Designing a nanobody against a single-strand DNA-binding protein

The target is the single-strand DNA-binding protein from Pseudobutyrivibrio. The site spans several strands and nearby loops, where nonpolar side chains lie among polar and charged ones.

Target sequence: MLNEFRFLGRLAGDPVIAEKYTRFPLAVKQDKRGDVEVETDFFNMTCFGNTKKVVDEYLSEGKGKLVLVSGGVRNNTYEKDGEKKYEISFIVDRIDFCEKA

Starting nanobody: QVQLVESGGGLVQAGGSLRLSCAASGFTFSILQMTWYRQAPGKEREWVAAIEFYLGETHYADSVKGRFTISRDNAKNTVYLQMNSLKPEDTAVYYCNVRILTETFDFENYWGQGTQVTVSA

Modelled complex:
């Protein structure tokens, strides 16, 4: 079954690098609805394996950098303080750099 | 925990100026965005201006463009709203909202208590 996301956005902060994963917040602007504000959504991107290596090497100080991020969406379940919690995760499969160095 | 304190409101004559402040404290993580809203009696809350911290990009509602300027102190978790050429229609309680990324990688929003701005004809 198809499970894909694709965001054009800017890193809202530098990545947080862990041993097995790297995470970074992505700022994605939404179109203006009527005469109201420009909305920005923030999504947490999670990278493993080869995409982790790319982010660690090229985006470690990547705050503000424009990227096209694609991957799959997961619904993770975990326990916190004895309660079952549900979290949506964006798992990165591909990152395209949209700006010249 | 997280605290937002608005200040700088008051009474001013039409054509005058005020500078609002919003100071955020009580967290150890990144501010993503701070936004000013306003609400007049009997009306719905209205978005006014926002600043995104990752590039310092600013955004304004059409009704305030050219008159209001949002800015931040780079060394502090404080934003300002400089309000010039004030009109009676700008009379409202002004609220600050902050969007943060916590150390556990959760996105959260917090609201201040508001500060009254009154513009007399």
């Amino acid at each position: 079954m198809l499970n894909e996301f694709r965001f054009l956005g800017r890193l809202a902060g530098d990545p947080v690098i862990a041993e097995k994963y790297t995470r970074f917040p992505l700022a994605v602007k939404q179109d203006k609805r009527g005469d109201v504000e420009v909305e920005t959504d923030f999504f947490n991107m999670t990278c493993f394996g080869n995409t982790k290596k790319v982010v660690d090497e090229y985006l470690s100080e990547g705050k503000g950098k424009l990227v096209l991020v694609s991957g799959g969406v997961r619904n993770n379940t975990y326990e916190k303080d004895g309660e079952k919690k549900y979290e949506i995760s964006f798992i990165v499969d591909r990152i395209d750099f949209c700006e010249k160095a | 925990q997280v605290q937002l304190v608005e200040s700088g409101g008051g009474l001013v004559q039409a054509g005058g100026s005020l500078r609002l402040s919003c100071a955020a404290s009580g967290f150890t993580f990144s501010i993503l965005q701070m936004t000013w809203y306003r609400q007049a009696p009997g009306k719905e809350r209205e978005w006014v201006a926002a600043i995104e911290f990752y590039l310092g990009e600013t955004h304004y509602a059409d009704s305030v463009k050219g008159r209001f300027t949002i800015s931040r102190d780079n060394a502090k978790n404080t934003v300002y709203l400089q309000m010039n050429s004030l009109k009676p229609e700008d009379t409202a309680v002004y609220y600050c909202n902050v969007r943060i990324l916590t150390e556990t990688f959760d996105f959260e929003n917090y609201w201040g208590q508001g500060t009254q701005v009154t513009v007399s004809a």

All structures and binding outcomes here are computed predictions, and none has been measured. Residues are numbered sequentially along each chain, without an antibody numbering scheme.

At the start, all three of the nanobody's binding loops (CDRs) reach the site. CDR1 meets target Phe42, CDR2 reaches target residues including Arg10, Lys29 and Lys63, and CDR3 lies over target Pro25 and Phe42 to Asn44. Every change is made in the nanobody, and each design is compared with the baseline, the best design so far.

1. Q: What happens on changing Tyr54 to Met in CDR2 and Phe105 to Asp in CDR3? A: Predicted binding is much weaker, and the baseline stays. Tyr54 originally rests against target Arg10, Ala12, Ala27 and Lys63, while Phe105 covers target Val16, Arg23, Phe24, Pro25 and Asn44. The new complex cannot be modelled reliably. Removing two rings and putting a charge on a partly nonpolar patch are plausible causes.

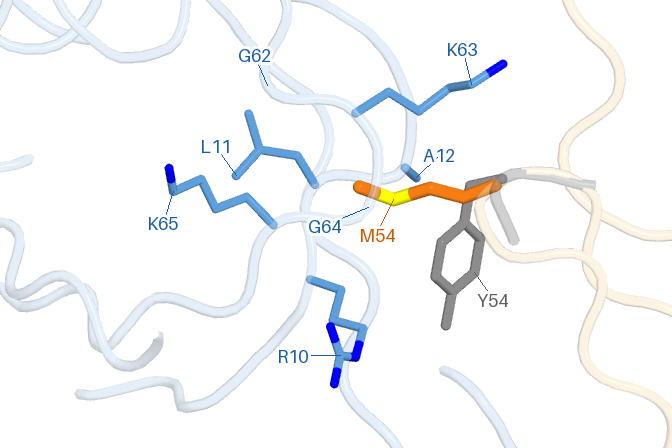
Tyr54 to Met, overlaid on the baseline pose near target Arg10, Ala12 and Lys63, with the old side chain gray, the new one orange and target residues blue. Only one of the repeated predictions is pictured each time, with dashes for its possible hydrogen bonds; some don't hold up in repeat predictions, and the text doesn't count them.

2. Q: What about Leu32 to Val in CDR1 with Phe107 to Tyr in CDR3? A: The pair brings a large predicted loss and is dropped. In the baseline both residues touch target Phe42, and Phe107 also meets target Pro25, Phe43 and Asn44. No dependable arrangement emerges, but valine may be too short, or tyrosine's hydroxyl hard to bury.

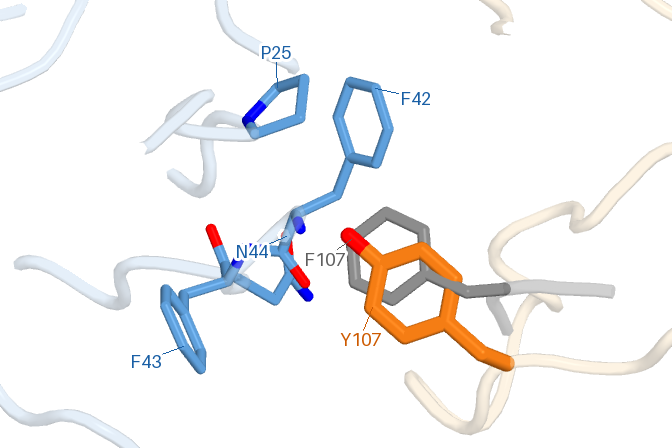
Phe107 to Tyr beside target Pro25, Phe42, Phe43 and Asn44.

3. Q: How do Gln33 to Glu in CDR1 and Phe105 to Trp in CDR3 fare? A: They are predicted to strengthen binding, and this becomes the baseline. Trp105 keeps all of phenylalanine's contacts, including the backbone hydrogen bond to target Asn44, and its larger ring may cover the patch more fully. Gln33 leaned on target Phe42, whereas Glu33 only grazes it and target Thr40. Nanobody Arg99 gains a hydrogen bond to the backbone of target Thr40, while nanobody Glu52 loses its bond to that residue. Nanobody Tyr54 trades target Arg10 for Phe42. Either change could be responsible.

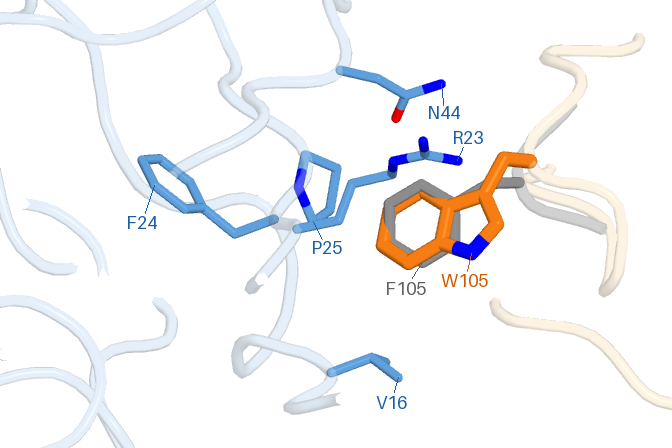
Phe105 to Trp among target Val16, Arg23, Phe24, Pro25 and Asn44.

4. Q: What follows from Glu52 to Leu in CDR2 and Thr102 to Ser in CDR3? A: Predicted affinity decreases sharply, so neither is kept. In this baseline Glu52 forms a salt bridge with target Lys29, and Thr102 has no lasting contact. Leucine cannot make that charge pair, but without a trustworthy structure the cause is uncertain.

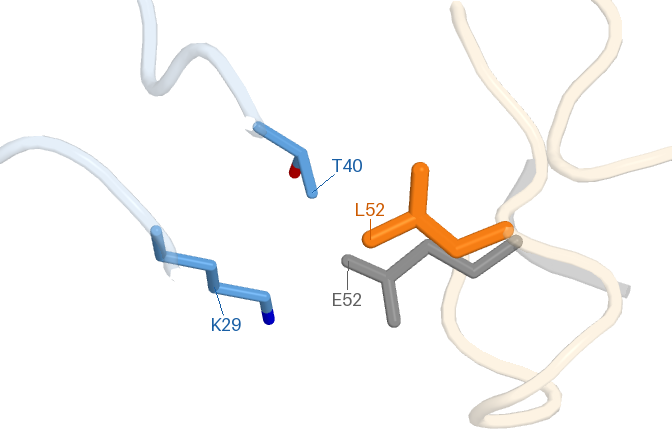
Glu52 to Leu, overlaid on the baseline pose near target Lys29 and Thr40.

5. Q: And Glu57 to Gln in CDR2 with Phe107 to Asn? A: This is predicted to impair binding severely, leaving the baseline in place. Glutamine lacks the charge for Glu57's salt bridge with target Lys29, and small, polar asparagine seems a poor substitute for a ring against target Pro25 and Phe42. Both explanations are inferences, as the nanobody's placement is unresolved.

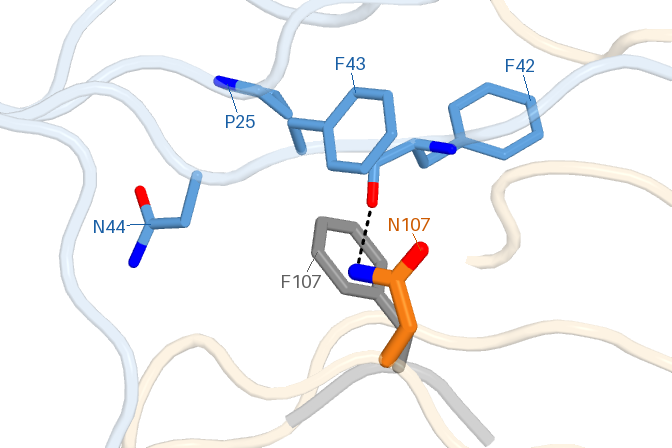
Phe107 to Asn beside target Pro25, Phe42, Phe43 and Asn44.

6. Q: What do Leu32 to Val and Phe107 to Tyr do now that the nanobody carries Glu33 and Trp105? A: Predicted binding is again much weaker, with no reliable complex, and the pair is discarded. The new background apparently cannot compensate for disturbing two residues that share target Phe42.

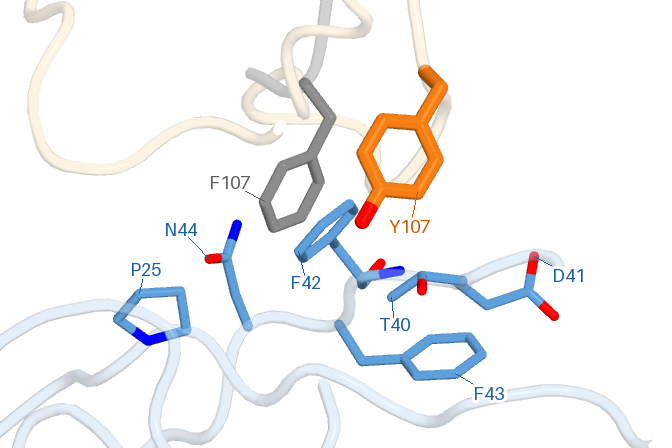
Phe107 to Tyr, overlaid on the baseline pose near target Pro25 and Thr40 to Asn44.

7. Q: What comes of Phe53 to Asp in CDR2, with Glu103 to Gly and Phe107 to Ile in CDR3? A: A large predicted loss rules them out. Previously without a steady partner, position 53 gains a salt bridge to target Lys63, while position 103 still has none. Nanobody Glu33 and Tyr54 add contacts with target Phe42 and Arg10, respectively. Ile107, however, keeps only target Phe42 and Phe43, losing Pro25 and Asn44. That lost coverage, or a loop loosened by glycine, may outweigh the additions.

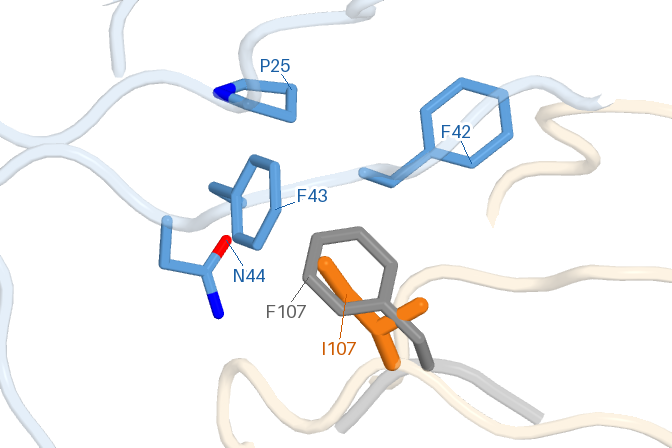
Phe107 to Ile with target Pro25, Phe42, Phe43 and Asn44.

8. Q: What is the effect of Leu55 to Ala in CDR2 and Asn109 to Gln in CDR3? A: Predicted affinity increases, and both carry forward. Leu55 lay against target Arg10, which Ala55 only brushes, and position 109 has no steady contact either way. Nanobody Tyr54 now reaches target Arg10, and nanobody Leu32 reaches target Ala12. Trimming position 55 may let these residues settle, though an indirect effect of Gln109 is possible.

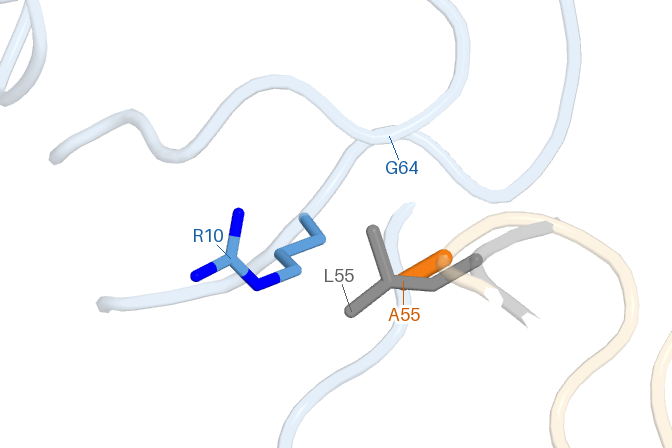
Leu55 to Ala near target Arg10 and Gly64.

9. Q: How does the design respond to Tyr54 to Ile, Trp105 to Gln and Phe107 to Leu? A: Predicted binding is far weaker, and the baseline holds. The three rings cover a surface running from target Arg10 and Ala12 across Phe42 to Pro25 and Val16. Smaller side chains probably cannot span it, although no convincing structure is available to show this.

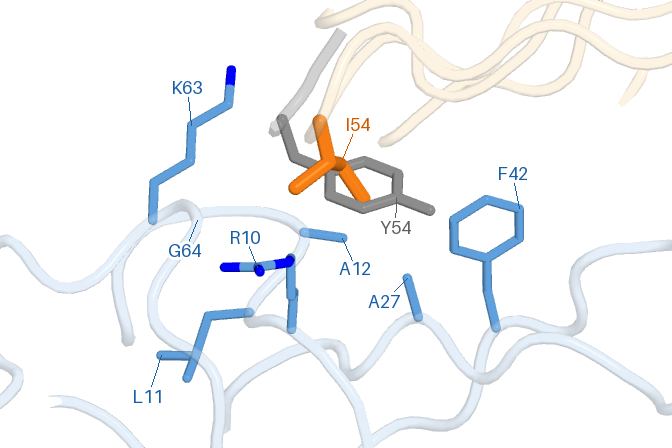
Tyr54 to Ile among target Arg10, Ala12, Ala27, Phe42 and Lys63.

10. Q: What if Leu32 to Val comes with His59 to Met in CDR2? A: Predicted affinity decreases greatly, and both are dropped. Leu32 had touched target Ala12 and Phe42, and His59 target Val38. The new contacts cannot be placed. Valine at 32 now accompanies a loss with Phe107 intact, suggesting that leucine's reach matters, though Met59 may contribute.

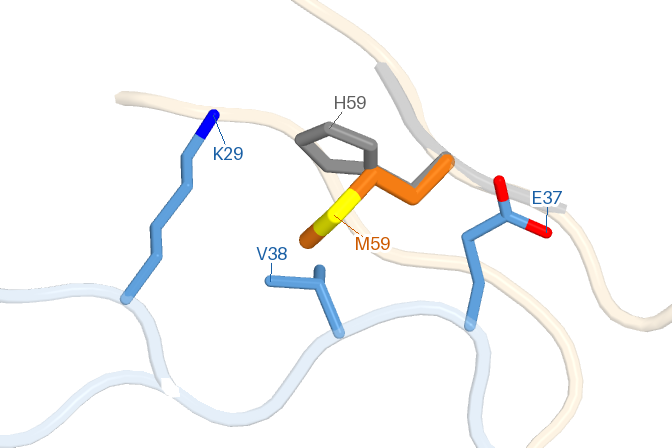
His59 to Met, overlaid on the baseline pose near target Lys29, Glu37 and Val38.

11. Q: What results from Tyr54 to Ser with Leu101 to Trp in CDR3? A: The predicted loss is large, so the baseline stands. Ser54 merely skims tyrosine's patch and misses target Phe42. Leu101 touched target Pro25, and Trp101 adds target Val16, Arg23 and Phe24, plus a hydrogen bond to Asn44. Yet nanobody Trp105 gives up target Phe24 and Pro25 for Tyr21, so the tryptophans appear to compete for one surface. Nanobody Glu52 also loses its salt bridge.

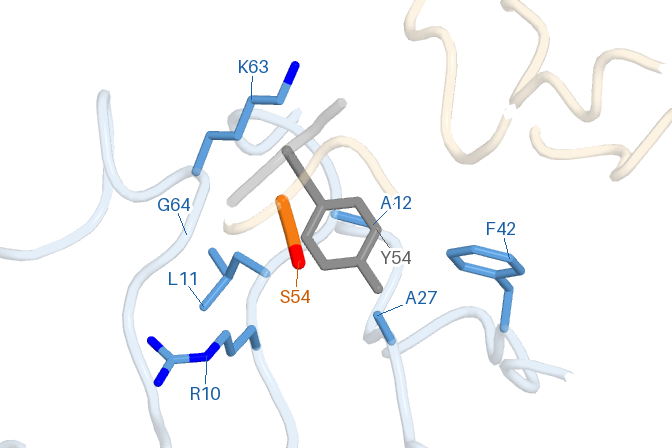
Tyr54 to Ser among target Arg10, Ala12, Ala27, Phe42 and Lys63.

12. Q: Within CDR3, what do Thr104 to Pro, Trp105 to Tyr and Phe107 to Ile do? A: They are predicted to weaken binding greatly and are set aside. Thr104 has no steady contact, but proline could distort the neighboring backbone that bonds to target Asn44. The other changes shrink the side chains around target Pro25. The modelled complex is too uncertain to distinguish these effects.

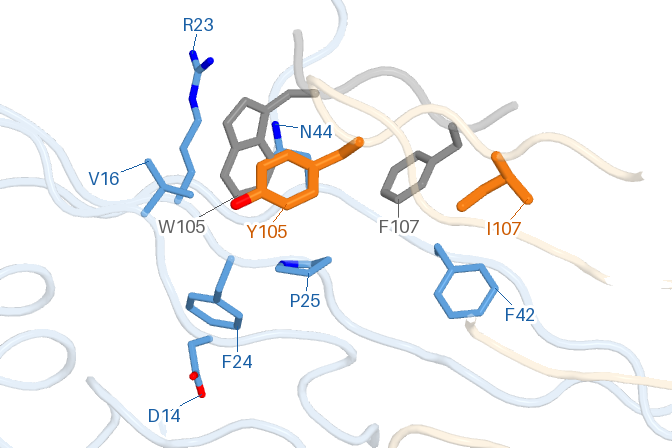
Trp105 to Tyr and Phe107 to Ile near target Val16, Pro25, Phe42 and Asn44.

13. Q: What about Trp105 to Phe with Phe107 to Leu? A: Predicted binding is weaker, and the baseline is retained. Phe105 preserves tryptophan's partners and backbone hydrogen bond. Leu107 holds target Phe42, Phe43 and Asn44 but loses Pro25. Keeping most of the packing may explain why this loss is milder than the earlier ones.

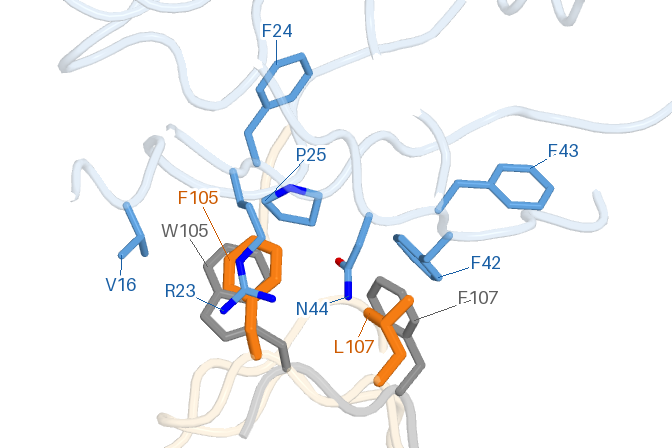
Trp105 to Phe and Phe107 to Leu near target Arg23, Pro25, Phe42 and Asn44.

14. Q: How do Leu101 to Glu and Phe107 to Gln fare? A: They bring a steep predicted loss and are not kept. Both original side chains lie on target Pro25. No reliable structure results, but burying charged or polar groups there would probably cost them their hydrogen bonds to water with little in return.

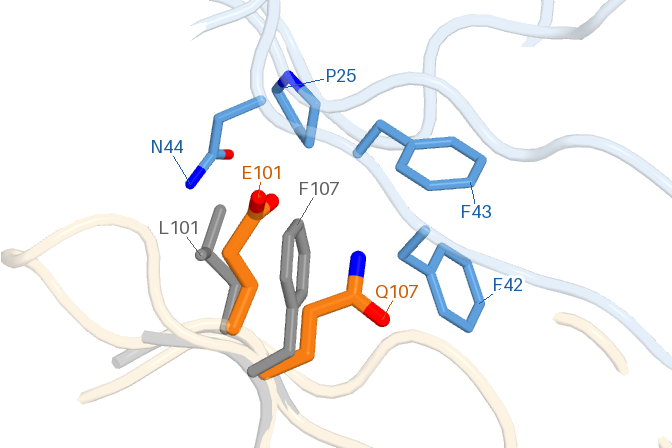
Leu101 to Glu and Phe107 to Gln, overlaid on the baseline pose near target Pro25 and Phe42.

15. Q: What happens with Met34 to Ala in CDR1, Glu52 to Leu and Thr104 to Asn? A: There is a predicted gain, making this the baseline. Positions 34 and 104 have no steady contacts before or after. Leu52 gives up the salt bridge and only brushes target Lys29 and Val38, while nanobody Glu33 gains a hydrogen bond to target Thr40 and packing against Phe42. Leu52 also appeared in design 4, so its effect may depend on its neighbors, and the salt bridge seems dispensable here. No single change can be credited.

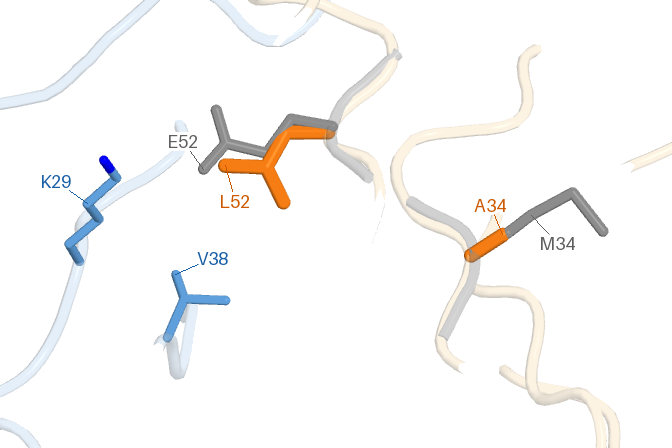
Glu52 to Leu and Met34 to Ala, with target Lys29 and Val38.

16. Q: What follows from Leu32 to Gly and Leu101 to Ile? A: Predicted affinity decreases markedly, and neither stays. Gly32 loses target Ala12 and scarcely reaches Phe42, while Ile101 keeps target Pro25 and adds Phe42. Nanobody Ser30 and Ile31 pick up contacts, but nanobody Glu33 leaves target Phe42 and nanobody Tyr54 leaves target Lys63. The rearrangement apparently cannot replace leucine's bulk at 32.

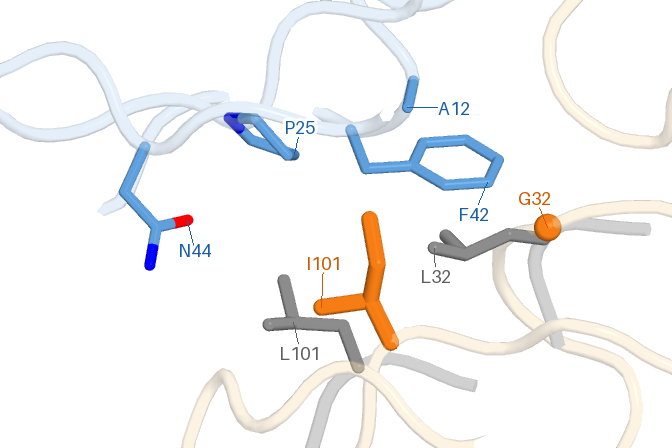
Leu32 to Gly and Leu101 to Ile near target Ala12, Pro25 and Phe42.

17. Q: What do Ala50 to Val in CDR2, Tyr54 to Leu and Asn104 to Asp bring? A: Predicted binding is much weaker, so the baseline remains. Position 50 still grazes target Val38, and 104 still lacks a partner. Leu54 keeps target Arg10, Ala12 and Lys63 but misses Ala27 and Phe42. Despite new contacts with target Lys29 and Lys63, nanobody Trp105 loses its backbone bond and nanobody Phe107 loses target Phe43. The ring at 54 may therefore help seat the whole interface.

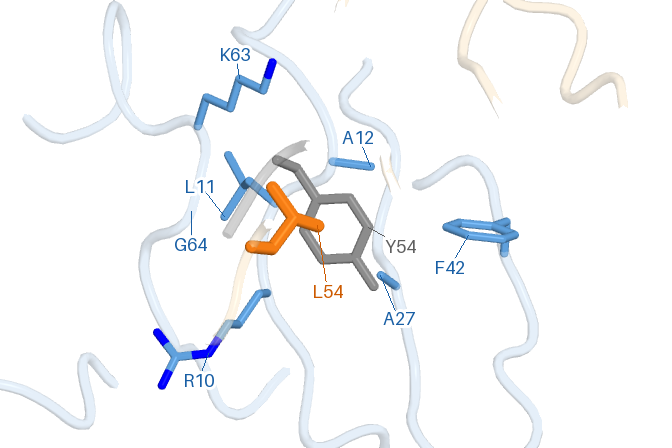
Tyr54 to Leu among target Arg10, Ala12, Ala27, Phe42 and Lys63.

18. Q: How about Leu32 to Lys, Leu52 to Gln and Phe107 to Leu? A: Together they are predicted to impair binding greatly and are dropped. Lys32 keeps leucine's contacts and adds a hydrogen bond to the backbone of target Ala12. Gln52 replaces glancing contacts with a hydrogen bond to target Thr40. Leu107 retains only target Phe42, suggesting that the added bonds do not repay the lost packing.

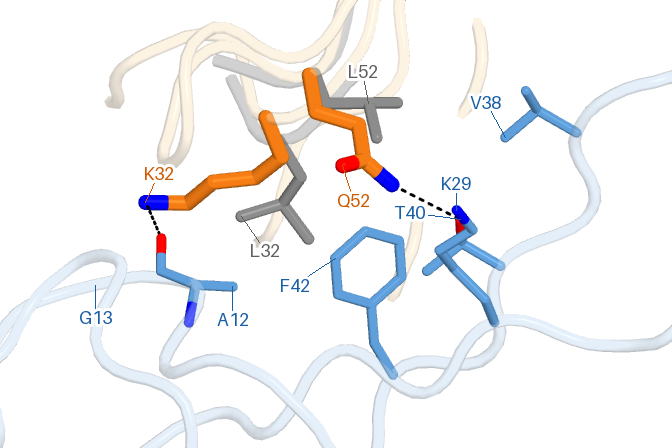
Leu32 to Lys and Leu52 to Gln near target Ala12, Lys29, Thr40 and Phe42.

19. Q: What is the effect of Glu57 to Asp with Phe107 to Leu? A: The predicted loss is large, and the baseline is unchanged. The shorter Asp57 still forms the salt bridge with target Lys29. Leu107 loses target Pro25, Phe43 and Asn44, and nanobody Glu33 slips off target Phe42, making reduced packing the likelier cause.

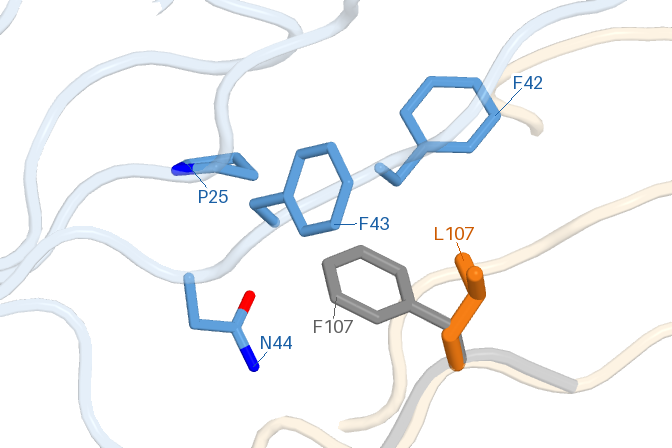
Phe107 to Leu beside target Pro25, Phe42, Phe43 and Asn44.

Design 15 is the best overall, with a confidently modelled interface and much stronger predicted binding than the start. It carries Gln33 to Glu, Met34 to Ala, Glu52 to Leu, Leu55 to Ala, Thr104 to Asn, Phe105 to Trp and Asn109 to Gln.

Final nanobody: QVQLVESGGGLVQAGGSLRLSCAASGFTFSILEATWYRQAPGKEREWVAAILFYAGETHYADSVKGRFTISRDNAKNTVYLQMNSLKPEDTAVYYCNVRILTENWDFEQYWGQGTQVTVSA

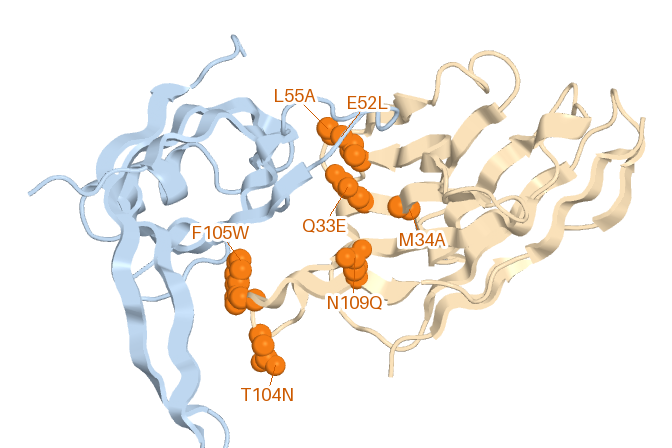
The final complex, with the target pale blue, the nanobody pale orange and side chains that differ from the start as orange spheres.

The predictions favor a binder that covers target Pro25, Phe42 and their surroundings with three aromatic side chains: Tyr54, Phe107, and Trp or Phe at 105, whose backbone bonds to target Asn44. Nanobody Leu32 and Leu101 complete the nonpolar packing. Around them, nanobody Glu33 and Arg99 hydrogen-bond to target Thr40, an acidic residue at 57 pairs with target Lys29, and nanobody Trp47 and His59 rest on the target loop around Val38. A small residue at 55 and an uncharged one at 52 can suit this arrangement.

Because the changes always come in groups, preferences at single positions remain inferences. Still, every design that replaces nanobody Leu32, Tyr54, Leu101 or Phe107 shows a predicted loss. The predictions favor keeping those side chains, and avoiding small polar or charged groups over target Pro25, a second tryptophan at 101, and new salt bridges or hydrogen bonds that come at the expense of aromatic packing.